# Reading a minibinder's interface with a fungal angio-associated migratory cell-like protein

The starting design is an 84-residue minibinder that lays its second helix across the target's strands and runs a short strand and tail along their edge. The target is the angio-associated migratory cell-like protein from Fungi incertae sedis.

Target sequence: MPLAATGSVDGSIAIWDVSTLRLRHAVSHDDAVTKLQWHANTPLFTSVSADRTVRCWDGRTGAMRLQRSGHQDTILDLAVSRDGTRIVTASDDGTCLVFKGVEP

Starting binder: MITIEEAIKKAEEIGKKFSEEVKDLDEKEAQAKKVKAYHELIELLLELSEEQLKQLQLEFSKKNFGGSLKFSFNLSMGDPNAFN

The two are predicted to dock like this:
Amino acid sequence: MPLAATGSVDGSIAIWDVSTLRLRHAVSHDDAVTKLQWHANTPLFTSVSADRTVRCWDGRTGAMRLQRSGHQDTILDLAVSRDGTRIVTASDDGTCLVFKGVEP
Amino acid sequence: MITIEEAIKKAEEIGKKFSEEVKDLDEKEAQAKKVKAYHELIELLLELSEEQLKQLQLEFSKKNFGGSLKFSFNLSMGDPNAFN
């Protein structure tokens, strides 16, 4: 089932069924979502936010698979390795952090 | 495969380019350059081995590009707050 995810300045994340354009799940951060990235060939995606957290979600169920903190300000950017095992983030706090991702 | 020496050079070039580009820019324009520099840096970090990341982290933790730069890197390998 093809899925899409949209993030919002209010922190909401909607997970959509692309074939029907119907909302499947609603999940959230506590502040604006600044970037999302799907993990290649998986139903998982990672989002980063002004709430200073990294969250990984299962798009099929809406379940949170991972939450990491450590940044002291808004997370601005995100990159996920092709196999999903490495997540790299950059923040307004002047740092980059490297996190171990999730296995699908 | 990139060597650690090449990675250090690339990271330093990103920082130096950022410092030059933001010279005399207002806060909003400087923020846009900061976001671009971070994008380049995180793409580089994604390519490095764990050993290379640790070495790069040591280089960057010792230096803040002369202490007067508006943009600095502070790398941490997945853990001050541990997951799994």
């Amino acid at each position: 089932m093809p899925l899409a995810a949209t993030g919002s300045v209010d922190g909401s994340i909607a997970i959509w069924d692309v074939s029907t354009l119907r909302l499947r799940h609603a999940v959230s951060h506590d502040d604006a979502v600044t970037k999302l990235q799907w993990h290649a060939n998986t139903p998982l995606f990672t989002s980063v936010s002004a709430d200073r957290t990294v969250r990984c979600w299962d798009g099929r169920t809406g379940a949170m698979r991972l939450q990491r903190s450590g940044h002291q300000d808004t997370i601005l950017d995100l990159a996920v390795s092709r196999d999903g095992t490495r997540i790299v983030t950059a923040s307004d706090d002047g740092t980059c952090l490297v996190f171990k991702g999730v296995e699908p | 495969m990139i060597t650690i020496e090449e990675a250090i050079k690339k990271a330093e070039e990103i920082g130096k380019k950022f410092s030059e580009e933001v010279k005399d820019l207002d806060e909003k324009e400087a923020q846009a350059k900061k976001v671009k520099a971070y994008h380049e840096l995180i793409e580089l970090l994604l390519e490095l081995s764990e050993e290379q990341l640790k070495q790069l982290q040591l280089e960057f933790s010792k230096k803040n590009f002369g202490g007067s730069l508006k943009f600095s890197f502070n790398l941490s390998m997945g853990d001050p707050n541990a997951f799994n």

On binder helix 2, Y38, I42, L45 and L46 cover a largely hydrophobic patch that includes target L76, A79, V88, A90 and C96. Binder K34 forms a salt bridge with target D92, and H39 hydrogen-bonds to target D77.

All structures and binding outcomes here are computer predictions, not measurements. Each trial makes swaps in the parent, the best design so far. Residues belong to the binder unless marked as the target's.

## The binder's strand and its surroundings

What happens when F73L, N74R, L75V and S76G rewrite the strand and the start of the next loop? The design ranks higher and becomes the parent. Where N74 only leaned on target T95, R74 makes backbone hydrogen bonds with target C96 and V98 and lies against target L97. L73 also settles onto target C96. Fuller strand pairing probably helps, though no single swap can be credited.

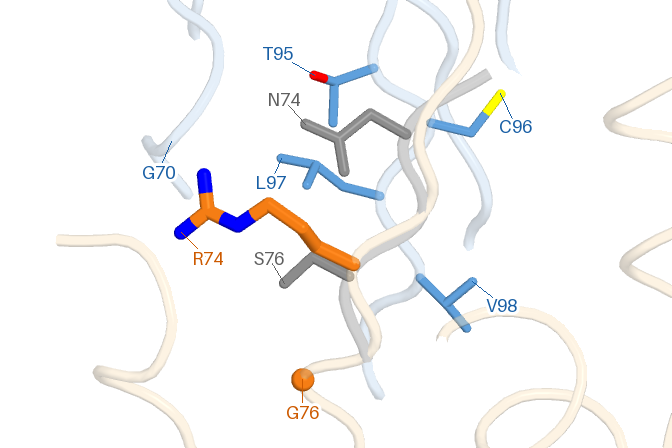
N74R and S76G near target T95 to V98, with the old binder laid onto the new pose, old side chains gray, new ones orange and target residues blue. These views use one predicted model apiece and draw its polar contacts as dashes; some don't hold up in repeat predictions, and the text doesn't count them.

How does L53S in helix 3 fare alongside R74K? The pair is computed to be unfavorable. Serine trades leucine's hydrophobic contact with target V98 for a hydrogen bond to target R86. Lysine keeps the positive charge, but the backbone bond to target C96 disappears. Either loss could matter.

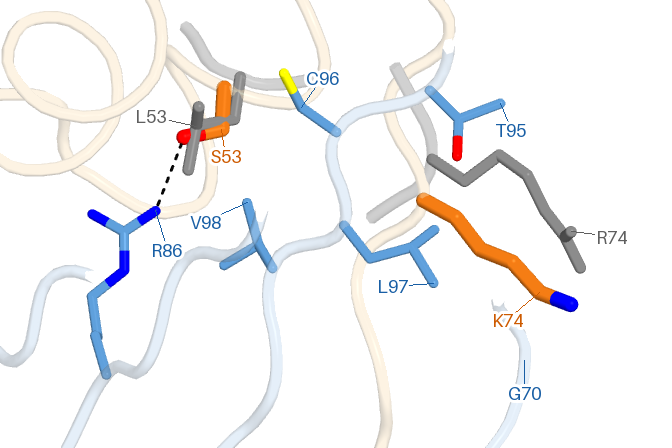
R74K and L53S with target R86, C96, L97 and V98.

What about larger side chains, with L53Y and V75M? This is a predicted loss. Both positions meet target V98 much as before, but F71 and L73 leave target C96, and F83 leaves target F99. The added bulk may nudge the strand and tail out of place.

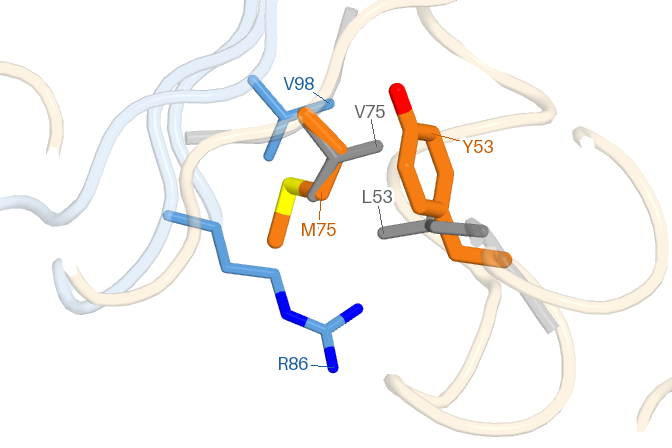
L53Y and V75M beside target R86 and V98.

Do S72N in the strand and P80D in the tail make a difference? The ranking is about level, and the parent stays. N72 loses serine's hydrogen bond to target T95 but keeps its backbone bonds to target G94 and C96, suggesting that the side-chain bond is dispensable. Position 80 has no lasting target contact in either design.

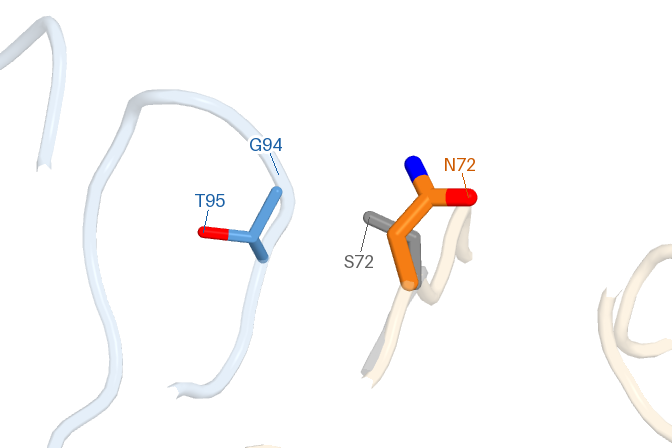
S72N next to target G94 and T95.

What comes of E50A with F83Y? The variant ranks lower. Position 50 only grazes target R86 either way, while the ring at 83 moves from target L97 and F99 to target M64 and Q67. Tyrosine's hydroxyl may suit the original hydrophobic site poorly, although E50A could also contribute.

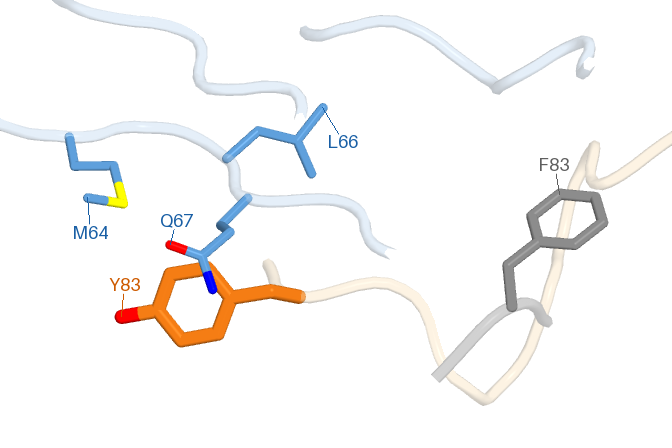
F83Y near target M64, L66 and Q67, with the old binder laid onto the new pose.

And if E50G is paired with S72E? The result is a predicted loss. E72 retains the backbone pairing and drops the bond to target T95, just as N72 did, so the contacts explain little. Glycine may loosen helix 3, or the new charge at 72 may carry a cost.

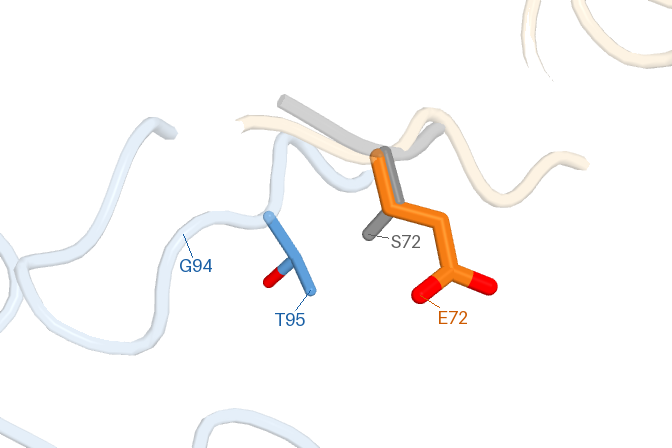
S72E beside target G94 and T95.

## Helix 2 and the loop beside it

How does the binder respond to H39L, L45A, L46I and L53N together? It ranks far lower, and cannot be placed reliably on the target. In the parent, H39 bonds to target D77, L45 and L46 cover target V88, and L53 rests on target V98. Disturbing all these supports at once plausibly unseats it.

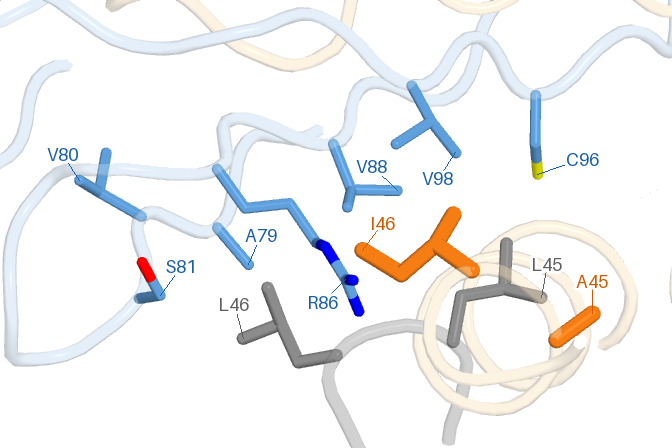
L46I and L45A laid onto the parent's pose, near target A79, R86, V88 and C96.

What do S72T and M77L bring? They give a large predicted gain, and this design becomes the parent. L77 keeps methionine's contacts with target V98 and F99 and also reaches target R86 and K100, whose long side chains offer nonpolar surface. T72 preserves the backbone pairing, and threonine generally favors strands. Elsewhere, new hydrogen bonds link K34, R74 and A82 to target D92, G70 and R68, respectively. Either swap, or both, may be responsible.

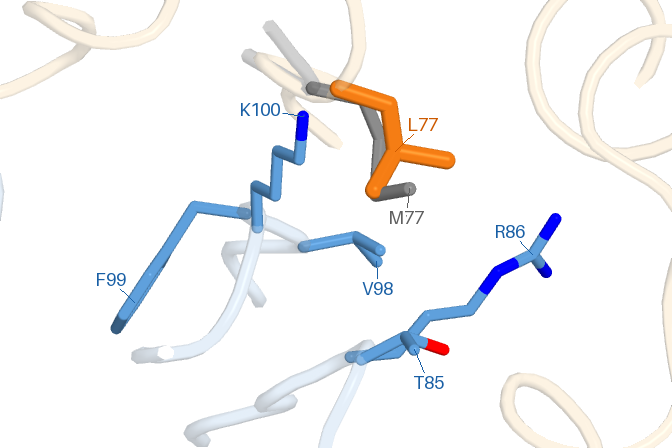
M77L among target R86, V98, F99 and K100.

Where do the conservative swaps I42L and E50D lead? To a large predicted loss. L42 gives up target A79 for target T89 and C96, while L45 loses its hold on target V88 and C96. D50 gains a salt bridge with target R86, yet that does not rescue the pair. Side-chain shape at 42 may matter beyond hydrophobicity alone.

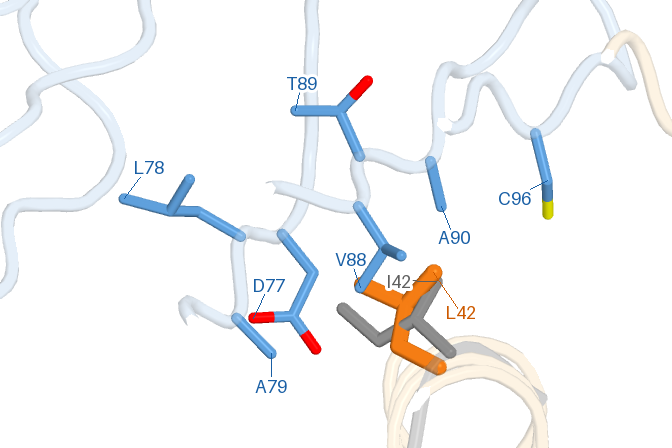
I42L with target A79, V88, T89, A90 and C96.

## The helices and the rim of the interface

What is the effect of V22I in helix 1 with S49T in a loop? It is computed to be strongly unfavorable. Position 22 makes no steady contact, and position 49 merely brushes target R86 before and after. R74 loses its bond to the backbone of target G70, but the contacts hardly account for so large a drop.

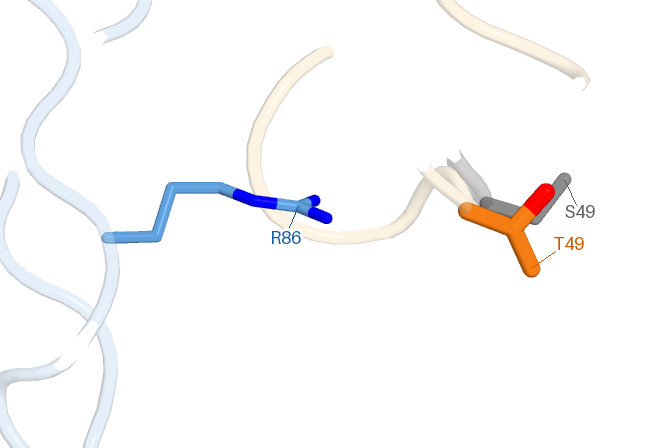
S49T near target R86.

Suppose V22I comes instead with I42N, E50D and T72E? The design ranks far below the parent. N42 hydrogen-bonds to target D77 but abandons target L78, A79 and A90, and L45 again lifts off target V88 and C96. D50 bridges to target R86, and E72 stays paired. A polar residue in the hydrophobic patch is one likely cost.

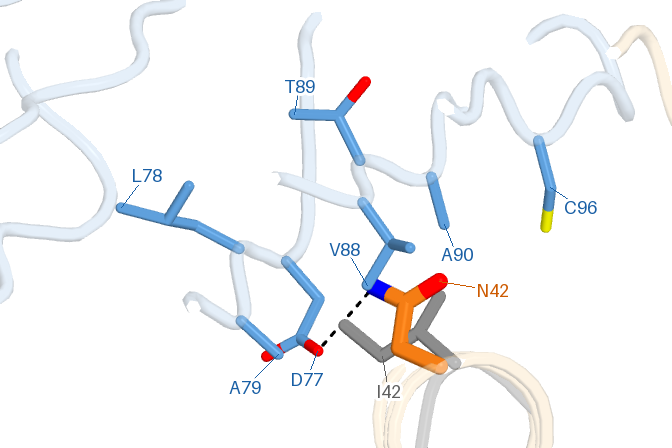
I42N with target D77, L78, A79, V88 and A90.

What follows from K34E, E50L, K70Q and L77Y? The predicted loss is large, with no trustworthy placement of the binder. The parent's K34 pairs with target D92, which glutamate would be expected to repel. Tyrosine may also crowd the site L77 fills, and K70's contact with target G94 is at stake. These effects cannot be separated.

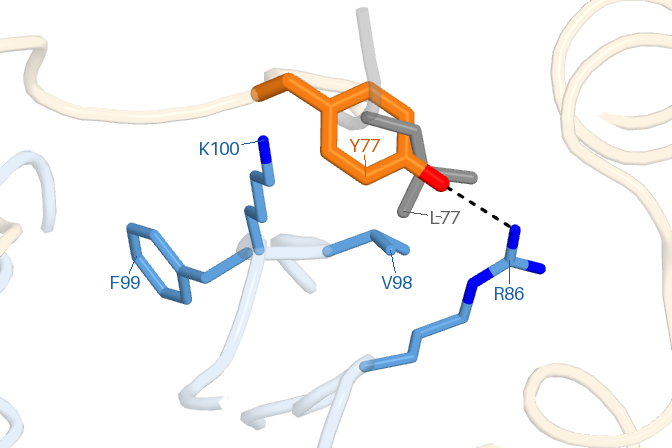
L77Y with target R86, V98, F99 and K100.

How do E12N in helix 1 and L58D in helix 3 play out? They rank far lower. Neither position holds the target before or after, so direct contacts offer no explanation. Asparagine and aspartate are both poor helix formers and may unsettle the binder's own fold.

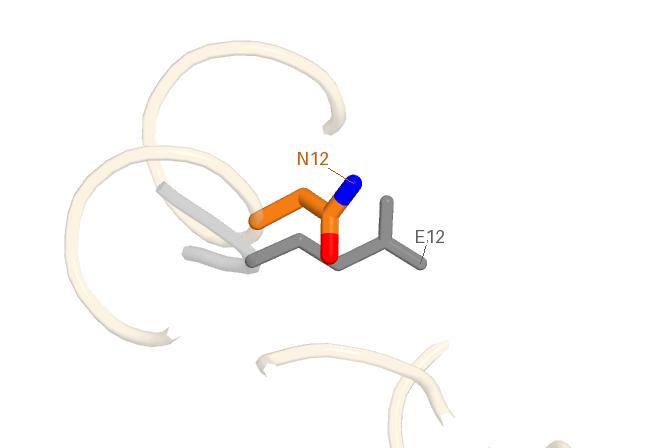
E12N, with no target residue close enough to be drawn.

What if E12N is combined with E50D? This too is computed to be strongly unfavorable. D50 turns a glancing contact with target R86 into a salt bridge, but K34 loses its bond to the backbone of target D92, V35 leaves target L76, and L73 leaves target C96. Less stable helices might underlie these distant changes.

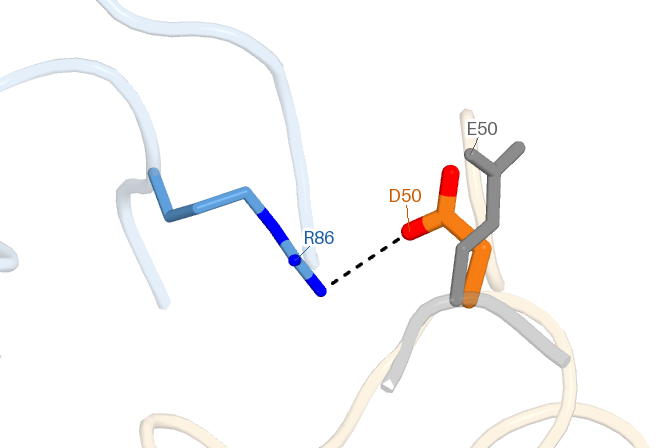
E50D beside target R86.

## Along the face of helix 2

How do Y38F and I42T compare with the parent? They bring a large predicted loss. F38 retains tyrosine's contacts with target L76 and A90 and adds target C96. T42 gains a hydrogen bond to target D77 but no longer reaches target L78, A79 or A90. Though not isolated, the smaller, polar side chain at 42 seems the likelier cause.

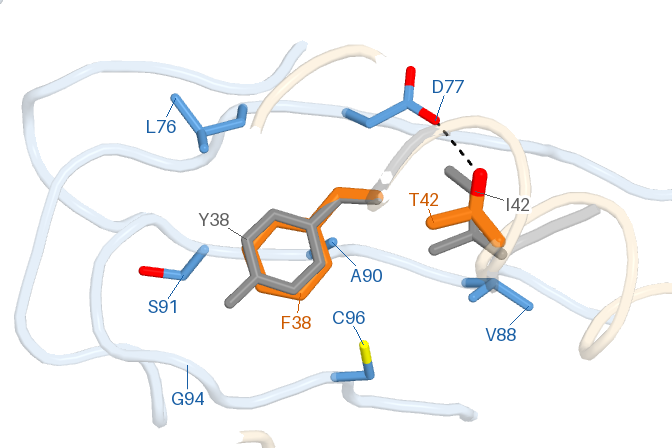
I42T and Y38F with target L76, D77, V88, A90 and C96.

What happens with Q31E and K70F? The variant ranks far lower. Q31's hydrogen bond to target D92 gives way to two negative charges side by side, and K34 loses its bond to that residue's backbone. F70 also lacks lysine's contact with target G94. Repulsion and lost contact probably both contribute.

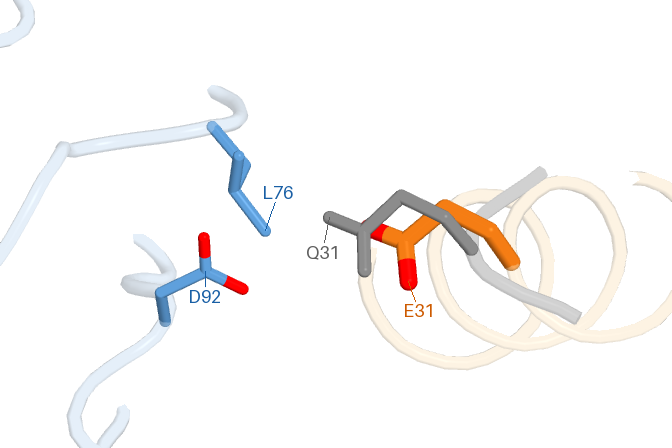
Q31E near target L76 and D92.

## The whole interface

The best design comes from the S72T and M77L trial and also carries F73L, N74R, L75V and S76G. It ranks far higher than the start, and its interface is predicted with confidence.

Final binder: MITIEEAIKKAEEIGKKFSEEVKDLDEKEAQAKKVKAYHELIELLLELSEEQLKQLQLEFSKKNFGGSLKFTLRVGLGDPNAFN

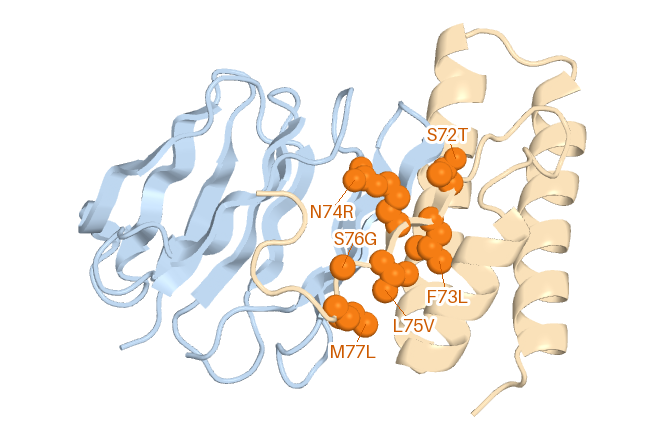
The final complex, with the target pale blue, the binder pale orange and side chains that differ from the start as orange spheres.

The predictions favor a helix that covers the target's hydrophobic patch with V35, Y38, I42, L45 and L46. Isoleucine is the preferred choice at 42, since variants carrying leucine, asparagine or threonine there all rank far lower, though each has other swaps. Around the patch, they favor partners for the target's acids: Q31 and K34 for target D92, and H39 for target D77.

They also favor backbone pairing of T72, R74 and G76 with target G94, C96 and V98, flanked by hydrophobic side chains: L53 and L77 against target V98, and F83 against target L97 and F99. They argue against acids near target D92, polar residues at 42, and poor helix formers within helices, even away from the interface. An added salt bridge to target R86 is no assurance of a predicted gain.